The target was the chemotaxis protein CheW from Planctomycetota.

Target sequence: MTATLAPDRTATAVERQFATFYVGHMLLGVDIRIVQEINRQNEITQVPHAPDYVRGVINLRGDVATVVDLRTILGLPKSDSDRQSRNLIVHHQGEAIGLLVDRISDILTLRGDEITPPPTNVDGVDGRLMSGVCTLESEIVVLLDIDAVLADGARQE

Starting minibinder sequence: SNSIYQELLALYARVKIRFRRFINKIKNGDSKGDDDEEDKEIIGELWKLYQRLKKLIRKAEKGEEPDEEELEKELKDAVEMFEKILKKQ

Here is the predicted structure of the unmutated complex.
Amino acid sequence: MTATLAPDRTATAVERQFATFYVGHMLLGVDIRIVQEINRQNEITQVPHAPDYVRGVINLRGDVATVVDLRTILGLPKSDSDRQSRNLIVHHQGEAIGLLVDRISDILTLRGDEITPPPTNVDGVDGRLMSGVCTLESEIVVLLDIDAVLADGARQE
Amino acid sequence: SNSIYQELLALYARVKIRFRRFINKIKNGDSKGDDDEEDKEIIGELWKLYQRLKKLIRKAEKGEEPDEEELEKELKDAVEMFEKILKKQ
């Protein structure tokens, strides 16, 4: 069993791992513990009358995952990068949900003291959708609060 | 109650099986042409029912469910919705 980070306001030596990916120009991350798998987007079945942020559904092993479009939820500009697009399948509240992303990036290992509270806004994305940010040598990684992101998507319709 | 919750889980399982079969039907091209629009509508209805059931199950597991009469009504409505979907096939 690999060590799993638990948030502890006083334990800054604990390392956490994040799967990172791009949506538009933004480098985003989620805790690797919630990541189940990564698929190509060509298996998505469209769902009529679903909210605009819902791209469709896919069959997984014994389950059905809804795939959401992070560009729509985060309010980011549209882009034509379909060839590198991937479904990042995450576990959320007992279910599998697909996050459609523009391309996958590296796995990052961050100490708790490298993660700062989110600012009010990063490039148009509301800080309330973030659990934190980390400044790398040449760019900022925005760590998503998946609960907030998915709740905000449902509200924005 | 425990028995209403078990009925909810059973309905959820039945809906999931049907939903997965229908997704595969569309992916394999068995819906091309004449029935394509009806099959798309069925996918939408199954998705809505599936999301509704997940929400009810989540509430029940958190201890946030409505009282027993309200939960029984919600279950009854979900069963009726599923039966309508099955009749369209």

All structures and binding effects described here were inferred by computation, and none was observed in an experiment.

The first variant put alanine in place of the binder's Arg20 and tyrosine in place of Leu46. Arg20, in the first helix, had lain along target residues Asn59, Gly62, Asp63 and Val64, hydrogen bonding to Asn59 and to the backbone of Leu60 and Asp63. Leu46, in the second helix, had no steady contact. The predicted outcome was a more stable complex, and this variant became the baseline. Ala20 kept a backbone hydrogen bond to Asn59 and rested against Gly62 and Asp63, while Tyr46 stayed off the target. The binder's Tyr12 gained a hydrogen bond to target Glu95, but its Glu41, Trp47 and Tyr50 lost theirs. The arginine appeared dispensable, though the contacts did not explain the gain.

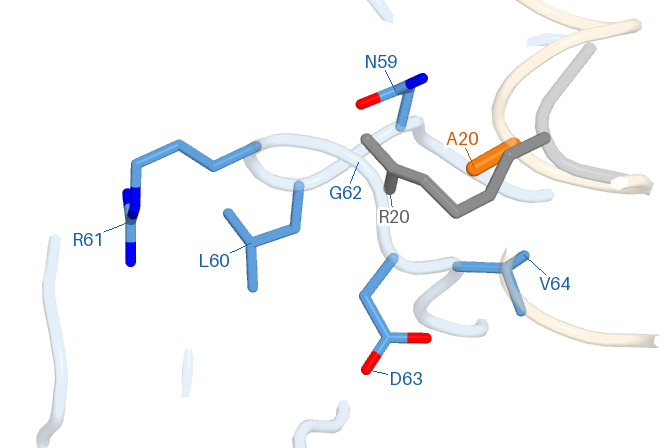
Alanine in place of Arg20 beside target residues Asn59 to Val64, with the old side chain gray, the new one orange and the target's residues blue. These views use one predicted model apiece and draw its polar contacts as dashes; the text goes by what most predictions agree on, which may be fewer bonds.

The next variant had valine in place of Phe19 and aspartate in place of Lys40. Phe19 had packed against the target's Val57 and Val64, and Lys40 had only grazed its Pro48. Predicted binding strength was far lower than for the baseline. No reliable bound arrangement emerged. Valine may have been too short to cover the hydrophobic strand surface, although the aspartate could have contributed.

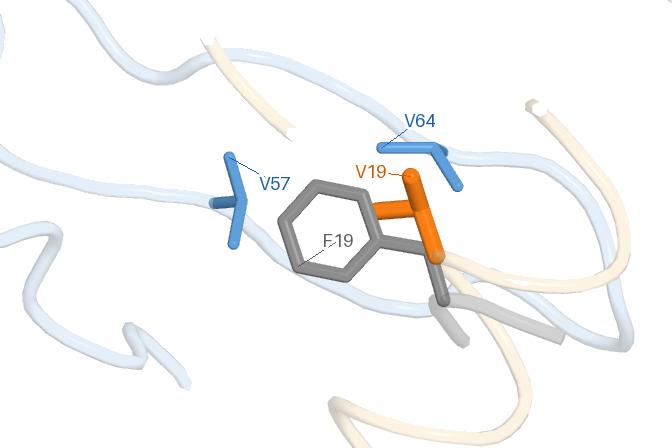
Valine in place of Phe19, with target Val57 and Val64.

Asparagine in place of Ala20 was then paired with leucine in place of Ile23. Ala20 had sat against the target's Asn59, Gly62 and Asp63, and Ile23 against Val57, Ile58, Asn59 and Val64. Modeling suggested that the binder lost much of its affinity. It could not be placed on CheW with confidence. Leucine is as hydrophobic as isoleucine but branches differently, so a poorer fit at either position was plausible.

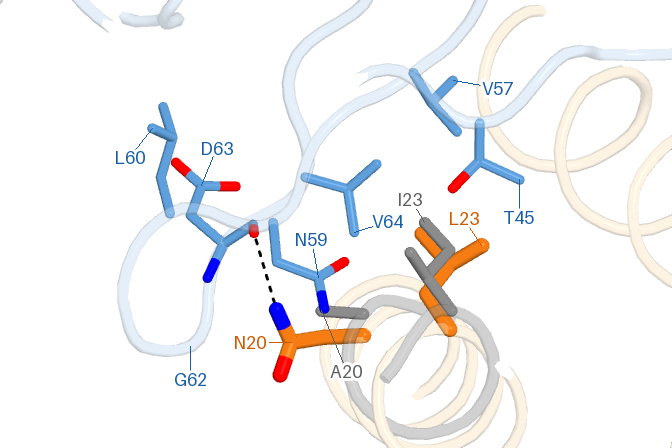
Leucine in place of Ile23 and asparagine in place of Ala20, with target residues including Val57, Asn59, Gly62 and Val64.

Another variant carried tyrosine in place of Ile26, which had no lasting contact, and glutamate in place of Gln51, which had brushed the target's Thr66. The computed binding outlook was positive, and both mutations entered the baseline. Tyr26 packed against target Thr45, and Glu51 hydrogen bonded to Thr66. The binder's Glu41 and Trp47 regained their hydrogen bonds to target His49 and Thr66, and its Tyr50 found the backbone of Val64. The longer ring probably extended the interface, and a carboxylate is a good acceptor for a threonine hydroxyl, but their shares could not be separated.

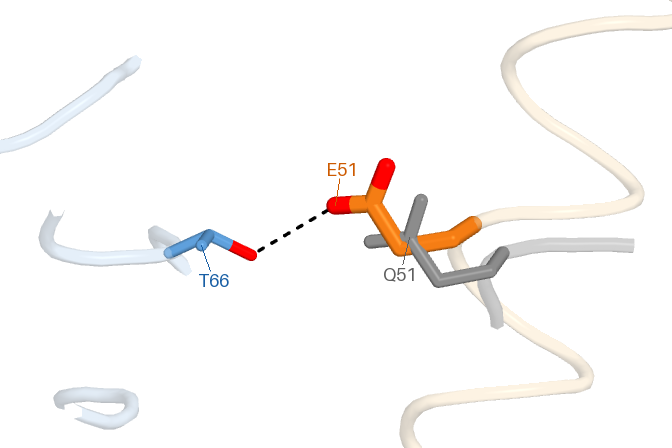
Glutamate in place of Gln51, with target Thr66.

Isoleucine in place of Phe19 came with asparagine in place of Tyr26. The two rings had covered the target's Val57 and Val64, and its Thr45, respectively. The pair was predicted to destabilize the complex severely. The model settled on no convincing binding mode. Both mutations shrank a packing side chain, and the result suggested that hydrophobicity alone might not suffice at position 19.

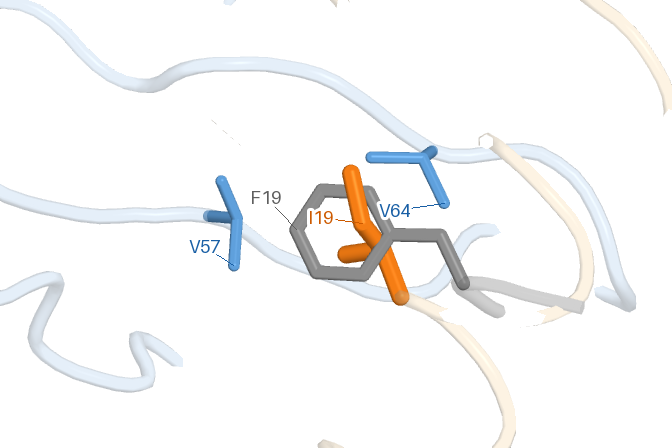
Isoleucine in place of Phe19, with target Val57 and Val64.

The following variant put phenylalanine in place of Glu41, a hydrogen-bond partner of the target's His49, and glycine in place of Lys62, which had barely reached its Gln93. Modeled binding strength fell below that of the baseline. Neither new residue held a contact, although the binder's Lys27 gained a hydrogen bond to the backbone of target Ile44. Phenylalanine could not replace the polar link to histidine, and glycine may have loosened the second helix.

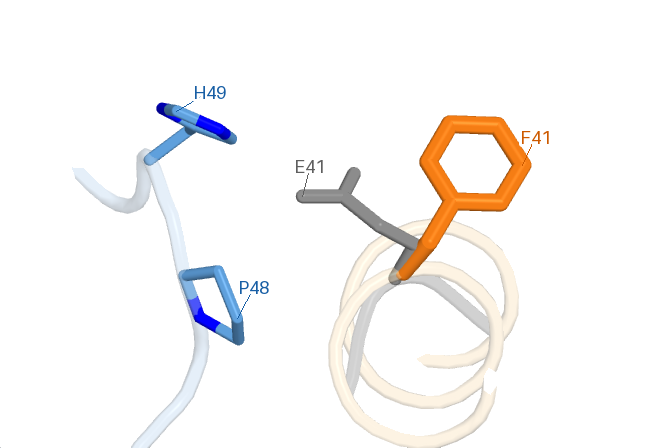
Phenylalanine in place of Glu41, with target Pro48 and His49.

Leucine in place of Ala20 was combined with histidine in place of Trp47. Ala20 had touched the target's Asn59 and Gly62. Trp47 had spread across its Val47, Ala50, Pro51, Val54, Val57 and Thr66, also hydrogen bonding to the threonine. Modeling pointed to a large loss of affinity. No dependable complex was obtained. The smaller, more polar imidazole probably could not fill the indole's broad hydrophobic site, and leucine may have added a misfit of its own.

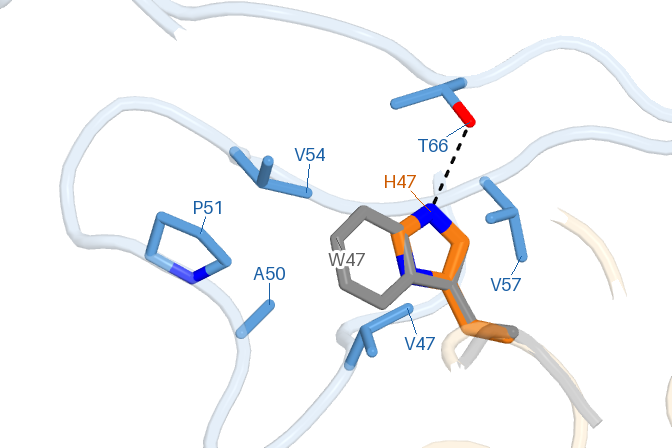
Histidine in place of Trp47, with target Val47, Ala50, Pro51, Val54, Val57 and Thr66.

Next came tyrosine in place of Lys16 and threonine in place of Ala20. Lys16 had formed a salt bridge with the target's Asp63, next to Ala20's contacts with Asn59 and Gly62. The predicted outlook for binding was strongly negative. The binder's position on the target became uncertain. Tyrosine removed the complementary charge, and threonine, branched close to the backbone, is less suited to a helix than alanine. Either could have mattered.

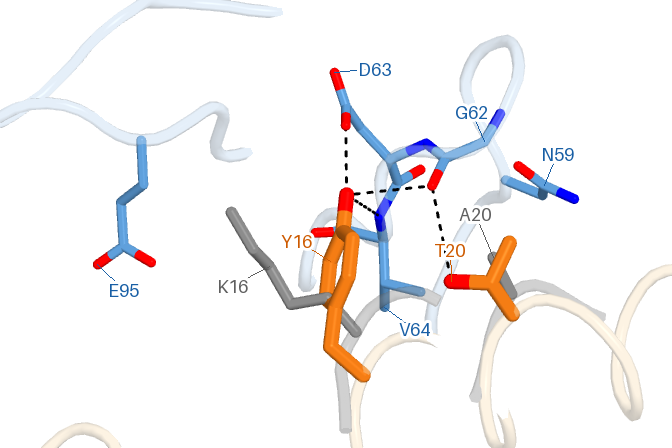
Tyrosine in place of Lys16 and threonine in place of Ala20, with target Asn59, Gly62, Asp63, Val64 and Glu95.

A further variant had lysine in place of Tyr26 and tyrosine in place of Arg58. Tyr26 had rested on the target's Thr45, while Arg58 had packed against and hydrogen bonded to its Gln93. The computed outcome was a much less stable complex. Lys26 made no steady contact, Tyr58 kept only the packing, and the binder's Ile23 came away from target Val64. Weakening these separate contacts together may have disturbed the seating of the helices.

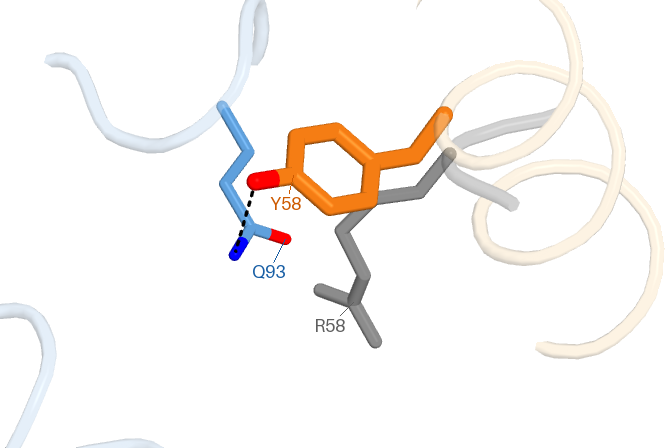
Tyrosine in place of Arg58, with target Gln93.

Histidine in place of Tyr12 was tested with methionine in place of Lys54. Both original residues had packed against the target's Glu95, Tyr12 also through a hydrogen bond. Predicted binding strength seemed about level with the baseline, which was kept. His12 lost contact, but Met54 preserved the packing. The binder's Tyr50 shifted its hydrogen bond from target Val64 to Glu95, and its Lys16 leaned on Val64. These adjustments may have offset the loss.

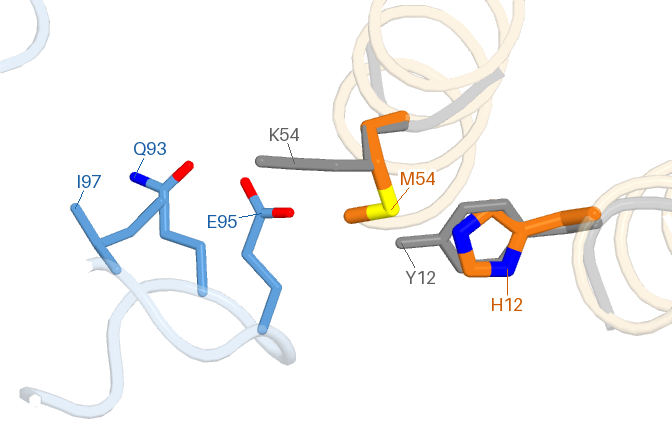
Methionine in place of Lys54 and histidine in place of Tyr12, with target Gln93, Glu95 and Ile97.

Tyrosine was then introduced in place of both Phe19 and Asn24. Phe19 had covered the target's Val57 and Val64, and Asn24 had lightly touched its Asn59. According to the model, the binder lost a great deal of affinity. No trustworthy arrangement was found. A hydroxyl at position 19 may have been buried without a partner, or a ring at position 24 may have crowded Asn59.

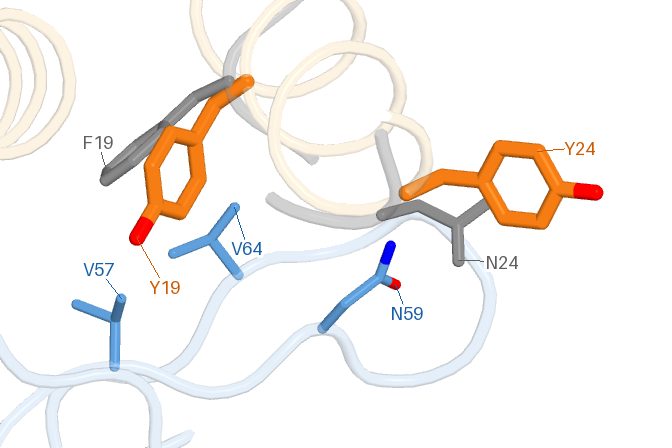
Tyrosine in place of Asn24 and Phe19, laid onto the earlier design's pose, with target Val57, Asn59 and Val64.

Aspartate in place of Glu41 was paired with arginine in place of Glu51. The glutamates had hydrogen bonded to the target's His49 and Thr66, respectively. The modeled binding outlook was negative. Asp41, perhaps too short, no longer held His49. Arg51 formed a salt bridge with target Glu157 instead of bonding to Thr66, and the binder's Trp47 also lost its hold on that threonine. The new ion pair apparently did not repay these losses.

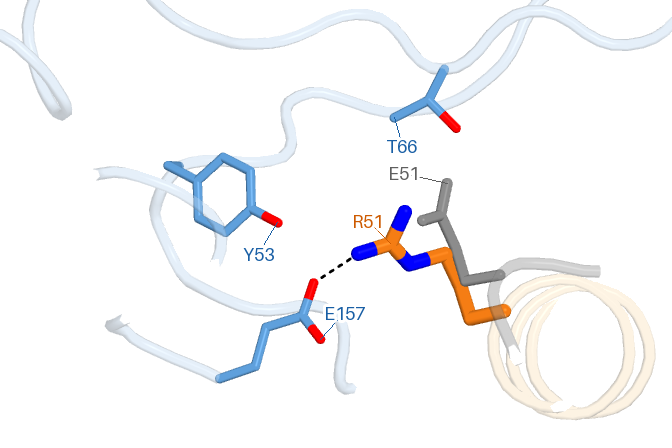
Arginine in place of Glu51, with target Tyr53, Thr66 and Glu157.

Another variant put proline in place of Ala20, which had adjoined the target's Asn59 and Gly62, and aspartate in place of Glu51, the partner of its Thr66. The expected result was a strongly destabilized complex. Pro20 kept the backbone hydrogen bond and packed on Gly62 and Val64, but Asp51 made no steady contact. The binder's Lys16 lost its salt bridge to target Asp63, while its Lys54 gained one to Glu95. Proline probably strained the first helix, and aspartate seemed to lack the reach for Thr66.

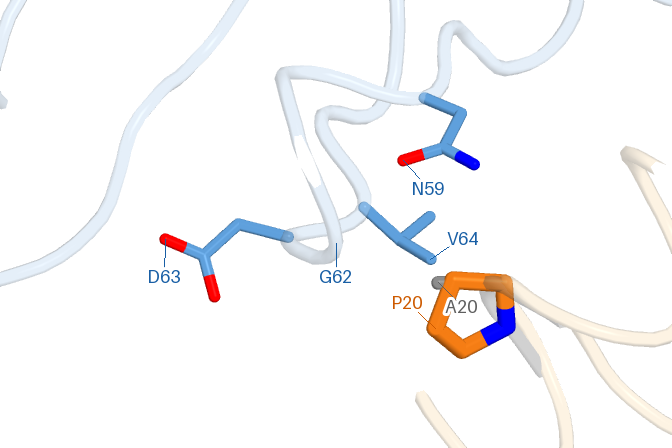
Proline in place of Ala20, with target Asn59, Gly62, Asp63 and Val64.

Glutamine in place of Glu51 came with aspartate in place of Lys62. Glu51 had bonded to the target's Thr66, and Lys62 had skimmed its Gln93. Computed binding strength was lower than for the baseline. Gln51 kept the hydrogen bond, and Asp62 had no lasting contact. Around target Glu95, the binder's Tyr50 and Lys54 gained polar links while Tyr12 lost its packing. These contacts offered no clear explanation for the decline.

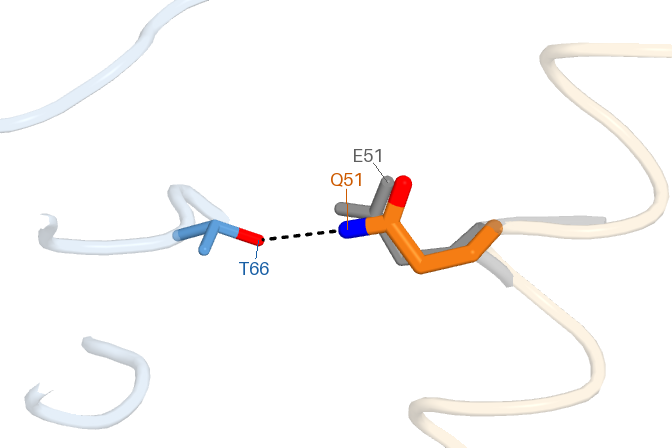
Glutamine in place of Glu51, with target Thr66.

The next variant carried lysine in place of Tyr12 and alanine in place of Gly44. Tyr12 had packed against and hydrogen bonded to the target's Glu95, and Gly44 had scarcely touched its Val47 and Pro48. Modeling suggested a large gain in affinity, and this variant became the baseline. Lys12 formed a salt bridge with Glu95, and Ala44 packed against Pro48. The binder's Lys27 gained a salt bridge to target Glu43, although Lys16 lost its bridge to Asp63 and Tyr50 left Val64. Lysine matched the glutamate's charge, and alanine probably filled a small gap while steadying the helix. Neither was tested alone.

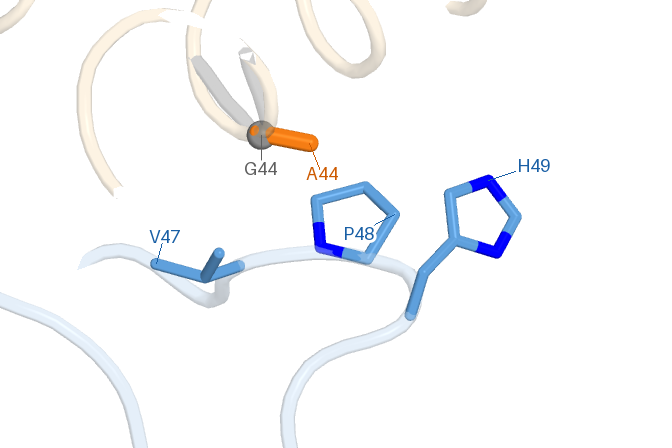
Alanine in place of Gly44, with target Val47, Pro48 and His49.

Methionine in place of Lys40 was combined with isoleucine in place of Trp47. Lys40 had packed against the target's Pro48, while Trp47 had covered its Val47, Ala50, Pro51, Val54 and Val57 and bonded to Thr66. The predicted binding outlook was very poor. The binder could not be docked with any certainty. Isoleucine offered neither the breadth of the indole nor its hydrogen-bond donor, a likely cause, although methionine's part was unresolved.

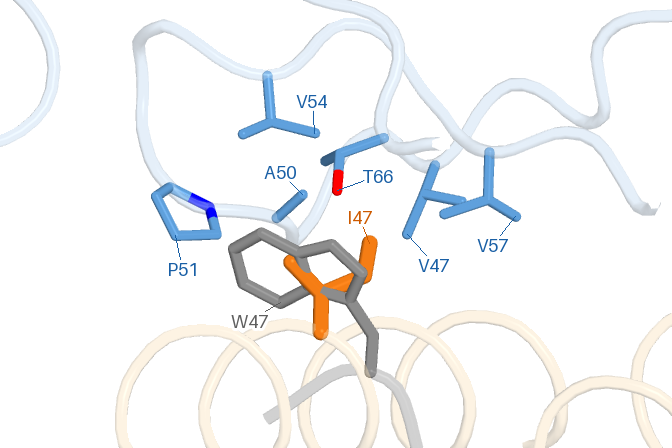
Isoleucine in place of Trp47, with target Val47, Ala50, Pro51, Val54, Val57 and Thr66.

The best design therefore carried Lys12, Ala20, Tyr26, Ala44, Tyr46 and Glu51 as its mutations. It was predicted to bind far better than the starting design, with a confidently modeled interface.

Final sequence: SNSIYQELLALKARVKIRFARFINKYKNGDSKGDDDEEDKEIIAEYWKLYERLKKLIRKAEKGEEPDEEELEKELKDAVEMFEKILKKQ

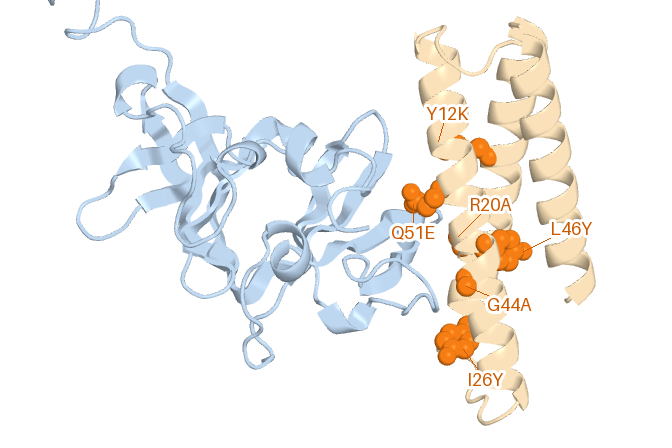
The whole final complex, with the target pale blue, the binder pale orange and the side chains that differ from the start as orange spheres.

The predictions favored a hydrophobic center, with the binder's Phe19 and Ile23 on the target's Val57 and Val64, and its Trp47 spanning the surface from Val47 to Val57 while bonding to Thr66. Every variant that replaced one of these residues fared far worse, though always alongside a second mutation. Around that center, the models preferred alanine at binder position 20 against target Asn59 and Gly62, alanine at 44 against Pro48, and tyrosine at 26 on Thr45.

At the rim, they favored polar side chains of suitable length and charge: the binder's Lys12 and Lys27 opposite target Glu95 and Glu43, and its Glu41 and Glu51 reaching His49 and Thr66. They weighed against shortening those glutamates, shrinking the central aromatic rings or adding a hydroxyl to Phe19, and putting asparagine, leucine, threonine or proline at position 20.